# Reading a minibinder's interface with an HPt domain

## The starting design

The starting design is a 66-residue minibinder that lays two helices and their connecting loop against an HPt domain-containing protein from Bradymonadaceae.

Target sequence, possibly one domain of the protein: MRPTMNPNTQPPAPKPALDWDEALKRVAGSQDTLVELVEIFIQQWPQIMDEIEQGVARQDYVTLHRAAHTLKGSASIFGAKPVVEASDRLAEMGKNETTAGAEDALRYLQDELDRLLPELQTRLQ

Starting design: RRRRRRRAAERAGDYSLRELRAVYSELRRELQYLMTNMGDGDYEKFPRLVRAHVEVKRELERAARA

A model of the two together, with the target as the first chain:
């Protein structure tokens, strides 16, 4: 219940949207390579997300699993744990052949992608 | 059809640079494919492909600077 999630407490501390130091380790310290991977991800993620949404809408569990698994793998490059976890949940739904809870899982995934994208775009500078 | 420029690219140094560019383009294409179609086994393959991409890029930068 978002409207009343904070009666008089500070907002929860979100996990970081990415872990750039970990991402640099995966590319052996090559900033230029990591920037290229960011560019590829930014170009590709809308199509992957569309496939996930179509997989849920059509109960196409093979497409759902493959697309969610792909987003999980590519987002892991950047240490983007919230997106990885959200993608993993959707991949499990495809594997288990169910869309129960998929609407909430999709909403959460989109929210975390919306947090991730500006952080990645800042790094293109 | 347009001819591509290949003027002085045939010297030994340019030859190596041309080969490195071709390998780089192929590695980039494969990275893009895997980032949109990653199966279970590709988790192990992907880090190796990234490392190869880094190494070839560094060789290109060395060759362009020399």
């Amino acid at each position: 219940m978002r409207p009343t999630m904070n009666p008089n407490t500070q907002p929860p501390a979100p996990k970081p949207a990415l872990d750039w130091d970990e991402a640099l380790k995966r590319v052996a310290g090559s900033q230029d390579t990591l920037v290229e991977l960011v560019e590829i991800f930014i170009q590709q993620w809308p199509q992957i997300m569309d496939e996930i949404e179509q997989g849920v809408a059509r109960q196409d569990y093979v497409t759902l699993h493959r697309a969610a698994h792909t987003l999980k793998g590519s987002a892991s490059i950047f240490g983007a744990k919230p997106v990885v976890e959200a993608s993993d949940r959707l991949a499990e739904m495809g594997k288990n052949e169910t869309t129960a809870g998929a609407e909430d899982a999709l909403r959460y995934l989109q929210d975390e992608l919306d947090r991730l994208l500006p952080e990645l775009q800042t790094r293109l500078q | 059809r347009r001819r591509r420029r290949r003027r002085a690219a045939e010297r030994a140094g340019d030859y190596s640079l041309r080969e490195l560019r071709a390998v780089y383009s192929e590695l980039r294409r494969e990275l893009q494919y895997l980032m949109t179609n990653m199966g279970d086994g590709d988790y192990e393959k992907f880090p190796r492909l990234v490392r190869a991409h880094v190494e070839v890029k560094r060789e290109l930068e060395r060759a362009a600077r020399a």

Every structure and outcome here reflects how a prediction model sees the interface, not a laboratory measurement.

On binder helix 1, M35 nestles among target I40, F41, S74 and I77, while binder Y24, Q32 and T36 meet target E36, I40 and Q44, respectively. Binder M38 in the loop and Y43 on helix 2 cover target H69, T70 and G73. Farther along, binder F46 and V50 reach hydrophobic target residues, and binder K57 forms a salt bridge with target E36.

Each round mutates the running best, initially the starting design, and is compared with it. Residues are the binder's unless marked as the target's.

## The loop and the central hydrophobic patch

Round 1. What does G39S do in the loop?

Result: Predicted binding is about the same, so G39 stays. Glycine only grazes target H69, and serine does likewise, its hydroxyl finding no steady partner.

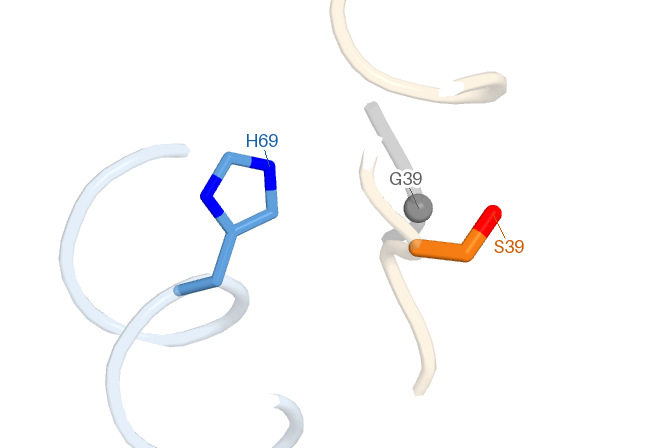
G39S beside target H69, with the old side chain in gray, the new one in orange and target residues in blue. Only one of the repeated predictions is pictured each time, with dashes for its possible hydrogen bonds; the text follows the consensus of the predictions, so the two can differ.

Round 2. How does M35F fare on helix 1?

Result: The mutant is predicted to bind about as tightly, and M35 remains. Phenylalanine keeps methionine's contacts with target I40, F41, S74 and I77, reaches target L37 and F78, and makes a backbone hydrogen bond to target S74. However, M38, V50 and V54 each lose some packing, which may offset the gain.

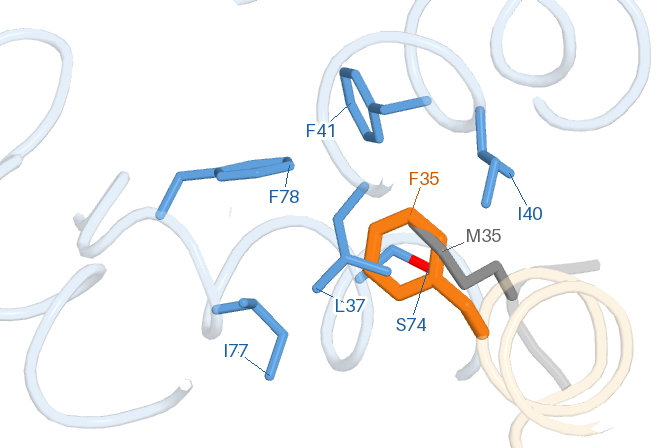
M35F among target L37, I40, F41, S74, I77 and F78.

Round 3. What follows from Q32M, a helical turn away?

Result: There is little change in predicted binding, and Q32 is retained. Methionine rests on target I40 as glutamine does, while V50 loses contact with target L37. A more hydrophobic side chain brings no evident advantage here.

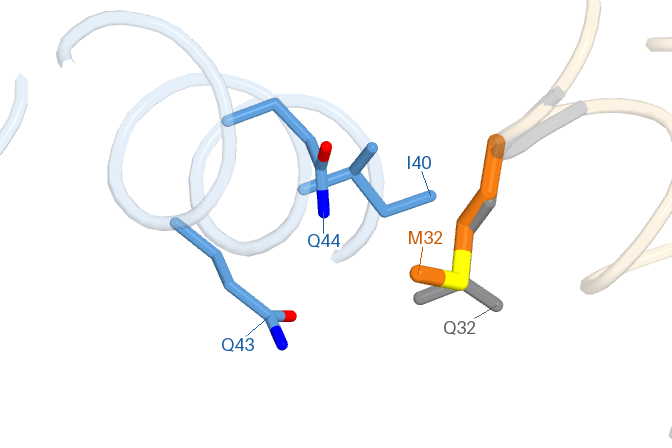
Q32M near target I40, Q43 and Q44.

Round 4. What happens with F46D on helix 2?

Result: The mutation is predicted to weaken binding and is dropped. F46 lies against target I77, whereas the mutant cannot be placed reliably on the target, so its contacts are unknown. A short, charged aspartate is probably a poor substitute for a ring covering a hydrophobic side chain.

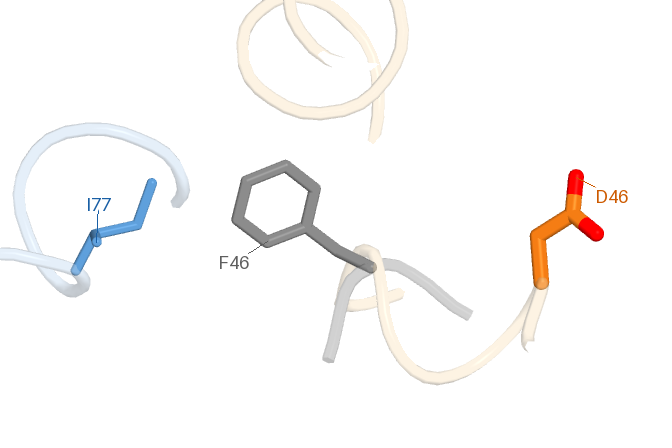
F46D near target I77, with the variant laid onto the earlier design's pose.

## Across both helices

Round 5. How do R28K, M38I and K57N act together?

Result: This design is predicted to bind more weakly and is set aside. Beforehand, R28 skims target E36 and I40, M38 covers target T70 and G73, and K57 touches target D32 and pairs with target E36. No dependable pose emerges afterward. Losing the salt bridge or putting a branched residue in the loop could be costly, but the effects cannot be separated.

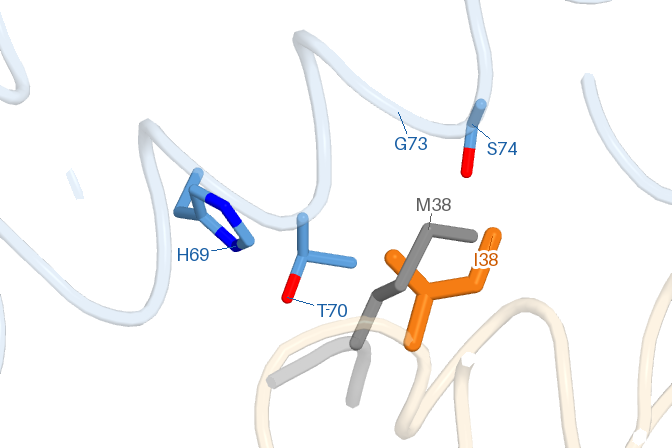
M38I with target H69, T70, G73 and S74.

Round 6. What about Y24K, R28N and M35W, all on helix 1?

Result: Together they are predicted to weaken binding, and none is kept. They replace the tyrosine that hydrogen-bonds to target E36, the lightly engaged R28 and the methionine in the hydrophobic patch. Tryptophan's bulk is a plausible cause, though the mutant's placement is uncertain and this round does not isolate it.

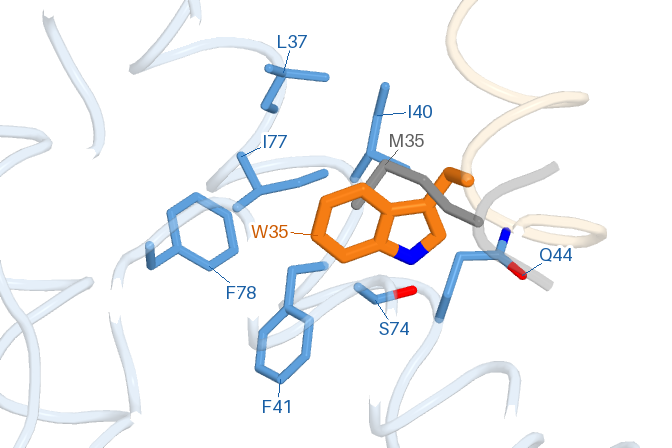
M35W among target L37, I40, F41, Q44, S74, I77 and F78.

Round 7. What does T36N do at the end of helix 1?

Result: Predicted binding holds level, so T36 stays. Threonine leans on target Q44, and asparagine adds a hydrogen bond to that contact. Elsewhere, M35 trades packing on target S74 for a backbone hydrogen bond, and Y43 bonds to the backbone of target G73. New hydrogen bonds may bring little when they merely replace bonds to water.

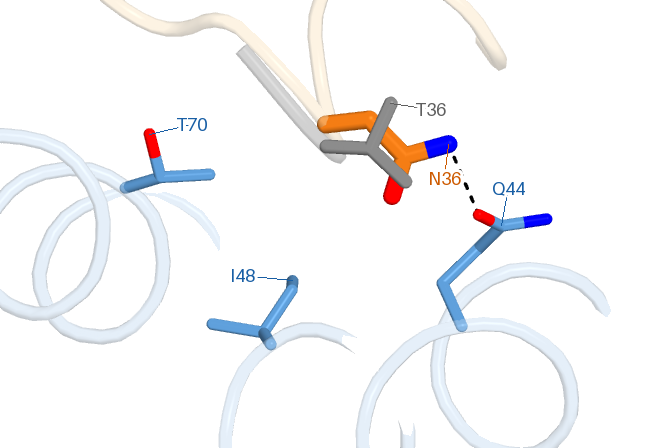
T36N beside target Q44, I48 and T70.

Round 8. How does helix 2 respond to V50Q?

Result: The mutant is predicted to bind more weakly, and V50 remains. Valine sits against target V27 and L37, but with glutamine the model finds no convincing arrangement. Those hydrocarbon side chains offer an amide no hydrogen bonds, so polarity, and perhaps length, is the likely problem.

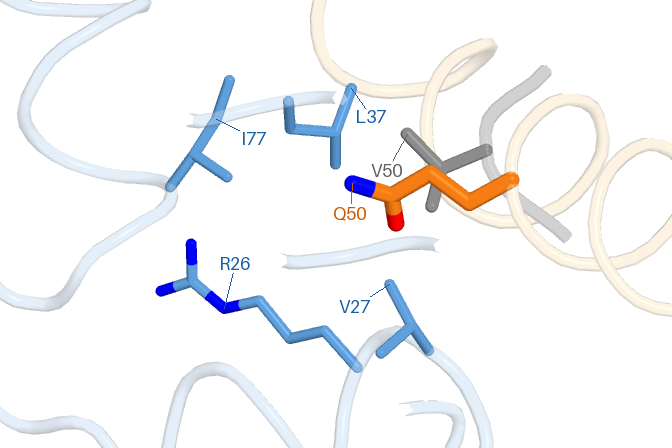
V50Q near target R26, V27, L37 and I77.

Round 9. What comes of combining R28V, V50M and R51K?

Result: The combination is predicted to weaken binding and is discarded. R28 only brushes target E36 and I40, as R51 does target A28, leaving V50 the most engaged of the replaced residues. Methionine may be too long for its place against target V27 and L37. Without a reliable pose or a separate test, that remains a guess.

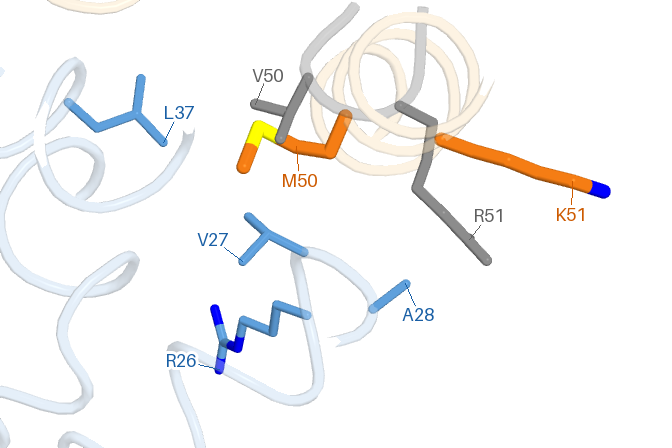
V50M and R51K with target R26, V27, A28 and L37.

Round 10. What is the effect of R58M, farther along helix 2?

Result: Binding is predicted to be much the same, and R58 is retained. Arginine hydrogen-bonds to the backbone of target A28, in a loop, while methionine makes no lasting contact. That peripheral bond appears to contribute little.

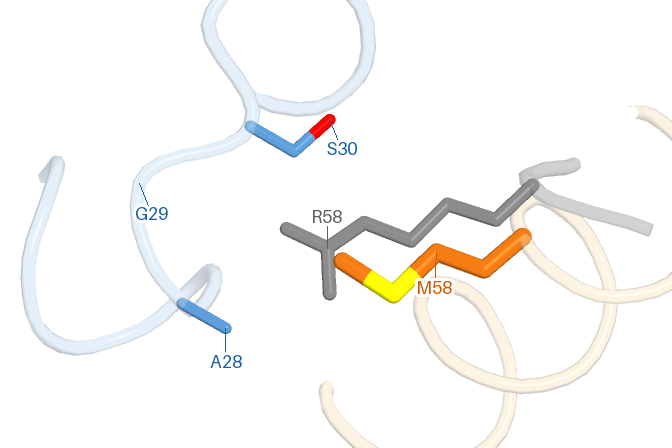
R58M beside target A28, G29 and S30.

Round 11. How do Q32L, M35Y and N37G fare as a set?

Result: The design is predicted to bind more weakly, so the running best stands. Q32 and M35 both contact target I40, and N37 in the loop lightly meets target R66 and T70. The new contacts are unresolved. Burying tyrosine's hydroxyl in the hydrophobic patch could hurt, as could loosening the loop with glycine.

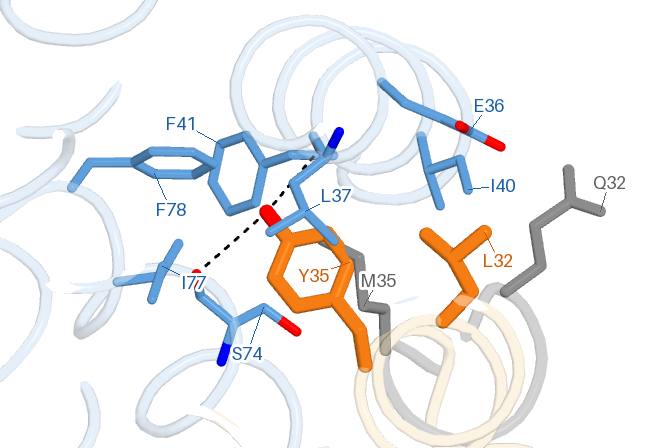
M35Y and Q32L with target E36, L37, I40, F41, S74, I77 and F78.

Round 12. What happens when M35Y comes with Y24E and V50F?

Result: These mutations are predicted to weaken binding and are not carried forward. No trustworthy pose is found. Glutamate replaces a hydrogen-bond partner of target E36 with a like charge, while larger rings replace M35 and V50 at the hydrophobic patch. Repulsion and crowding are both plausible.

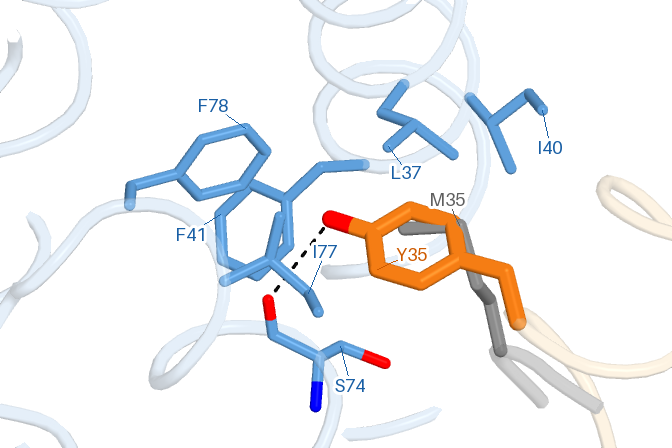
M35Y among target L37, I40, F41, S74, I77 and F78.

## Where helix 1 meets the loop

Round 13. What does D40G do in the loop?

Result: Predicted binding hardly moves, and D40 stays. Aspartate has only a glancing contact with target H69, and glycine has no steady one. The backbones of M35 and G39 gain hydrogen bonds to target S74 and T70, respectively, while M35 and V50 lose some packing. These shifts may cancel.

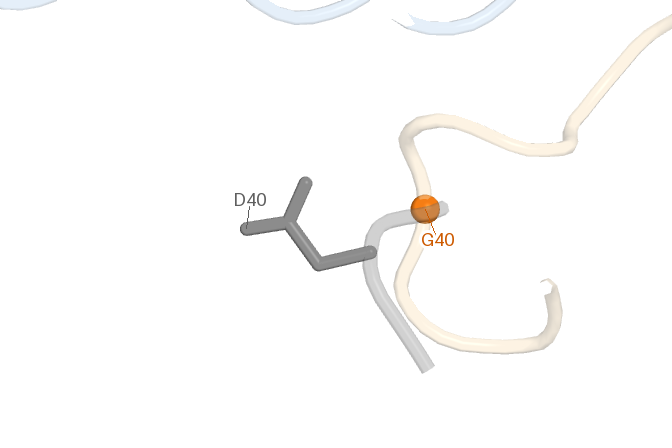
D40G with the old binder laid onto the new pose and no target residue close enough to draw.

Round 14. How does M35W behave alone?

Result: It is predicted to weaken binding, so M35 remains. Methionine fits among target I40, F41, S74 and I77, whereas the tryptophan mutant has no clear placement. Since phenylalanine is tolerated in round 2, the likely obstacle is the size or shape of the double ring.

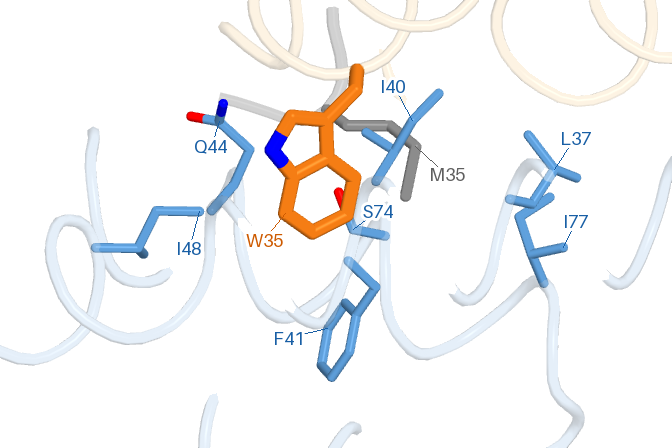
M35W with target L37, I40, F41, Q44, I48, S74 and I77.

Round 15. What follows from T36G, one position along?

Result: The mutant is predicted to bind far more tightly and becomes the running best. Where threonine packs against target Q44, glycine hydrogen-bonds to it through the backbone, and the backbone of Q32 now does so too. Removing the side chain may let target Q44 reach the end of the helix. That would fit round 7, where the larger asparagine bonds to the same residue without benefit.

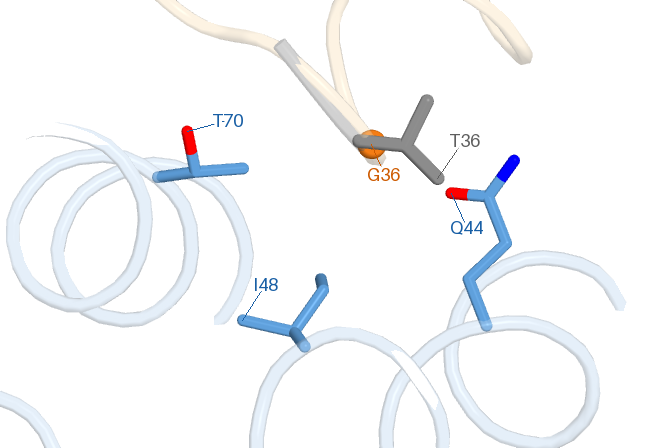
T36G beside target Q44, I48 and T70.

## Helix 1 and the polar rim

Round 16. With G36 in place, what do L31A, Q32Y and R58Q do?

Result: The design is predicted to bind far more weakly and is dropped. In the running best, L31 grazes target L37 and I40, Q32 meets target I40 and Q44, and R58 bonds to target A28. The mutant's pose is uncertain. Round 10 suggests R58 is dispensable, so lost support from L31 or crowding by Y32 seems likelier, though neither is tested alone.

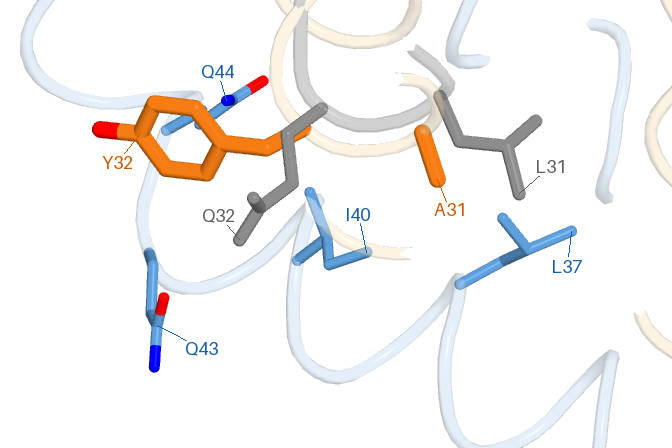
Q32Y and L31A near target L37, I40, Q43 and Q44.

Round 17. How does Y24R fare on helix 1?

Result: The mutation is predicted to strengthen binding and joins G36 in the running best. Tyrosine's hydrogen bond to target E36 disappears, and arginine finds no consistent partner. Elsewhere, K57 gains a salt bridge with target D32, and M38 loses packing on target T70. The local contacts do not explain the gain, though positive charge near this acidic stretch may help. Y24K in round 6 is no fair test of that idea, because it comes with M35W.

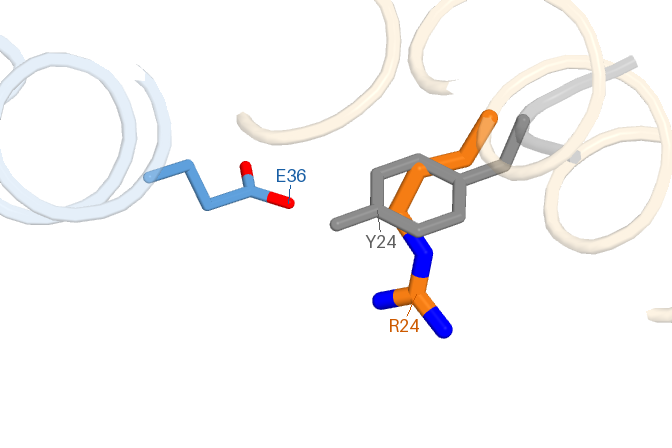
Y24R near target E36.

Round 18. What is the combined effect of Q32K, N37H and G39S?

Result: Predicted binding is essentially unchanged, and none is adopted. K32 preserves the contacts with target I40 and Q44, and S39 keeps the backbone bond that G39 now makes to target H69. H37 turns a faint touch on target R66 into packing and a hydrogen bond. M38 regains packing on target T70 and D40 bonds to target H65, but Y43 loses its hydrogen bonding to target H69, perhaps evening the balance.

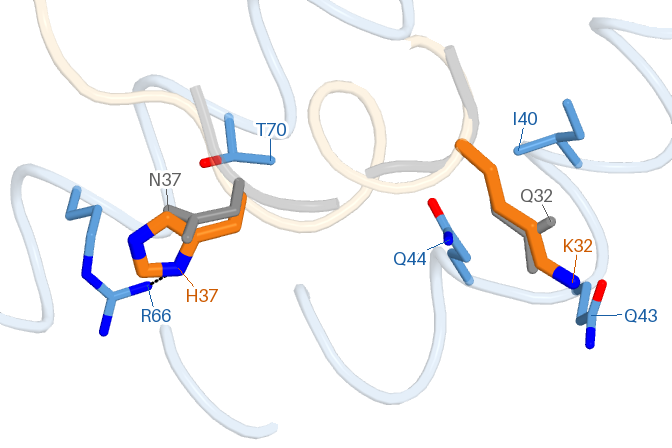
Q32K and N37H with target I40, Q43, Q44, R66 and T70.

Round 19. What happens with R28Y, Q32R and Y43M?

Result: This design is predicted to bind more tightly and becomes the running best. R28, by now salt-bridged to target E36 and resting on target I40, gives way to a tyrosine that lies against both. R32 keeps glutamine's contacts and adds a hydrogen bond to target Q43. On helix 2, M43 retains tyrosine's packing on target H69, K72 and G73 without its hydrogen bonds, and M38 again packs against target T70. A closer fit along the rim may outweigh the lost polar contacts, but no single mutation can take the credit.

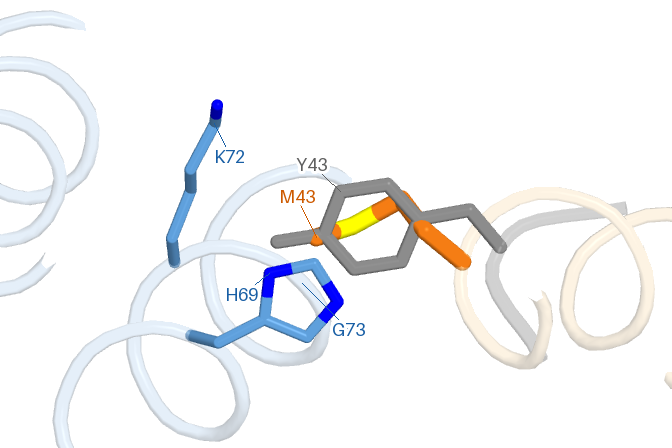
Y43M against target H69, K72 and G73.

## The whole interface

The overall best design carries Y24R, R28Y, Q32R, T36G and Y43M. It is predicted to bind far more tightly than the start, with a confidently modelled interface.

Final design: RRRRRRRAAERAGDYSLRELRAVRSELYRELRYLMGNMGDGDMEKFPRLVRAHVEVKRELERAARA

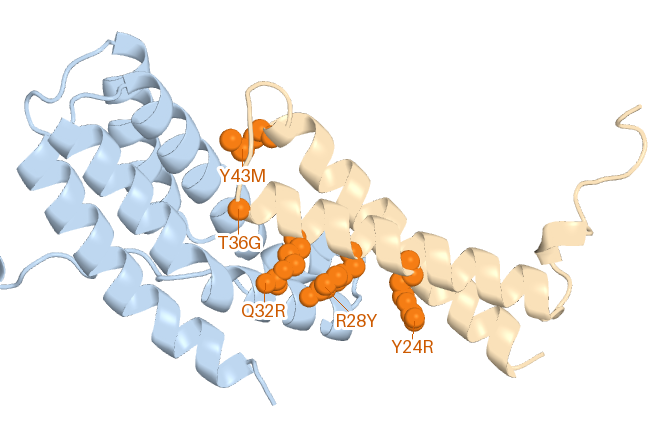
The final complex, with the target in pale blue, the binder in pale orange and side chains that differ from the start as orange spheres.

## What this target wants from a binder

The predictions favor a hydrophobic center with carefully sized side chains. Position 35 suits methionine, or about equally phenylalanine, against target L37, I40 and F41. Position 50 suits a compact valine against target V27 and L37. Phenylalanine is preferred to aspartate at 46, although it is not among the final design's main contacts.

At the end of helix 1, they strongly favor glycine at 36, with backbone hydrogen bonding to target Q44. Around the rim they favor R24, for uncertain reasons, and Y28, R32 and M43 as a set. M38 on target T70 and G73, and K57 beside the acidic target D32 and E36, also carry the final interface, though neither is tested alone.

The predictions argue against tryptophan at 35, aspartate at 46 and glutamine at 50. Tyrosine at 35, larger hydrophobic residues at 50, and L31A with Q32Y are suspect only from combined mutations. Single changes tried at 39, 40 and 58 make little difference, and extra contacts alone do not ensure tighter predicted binding.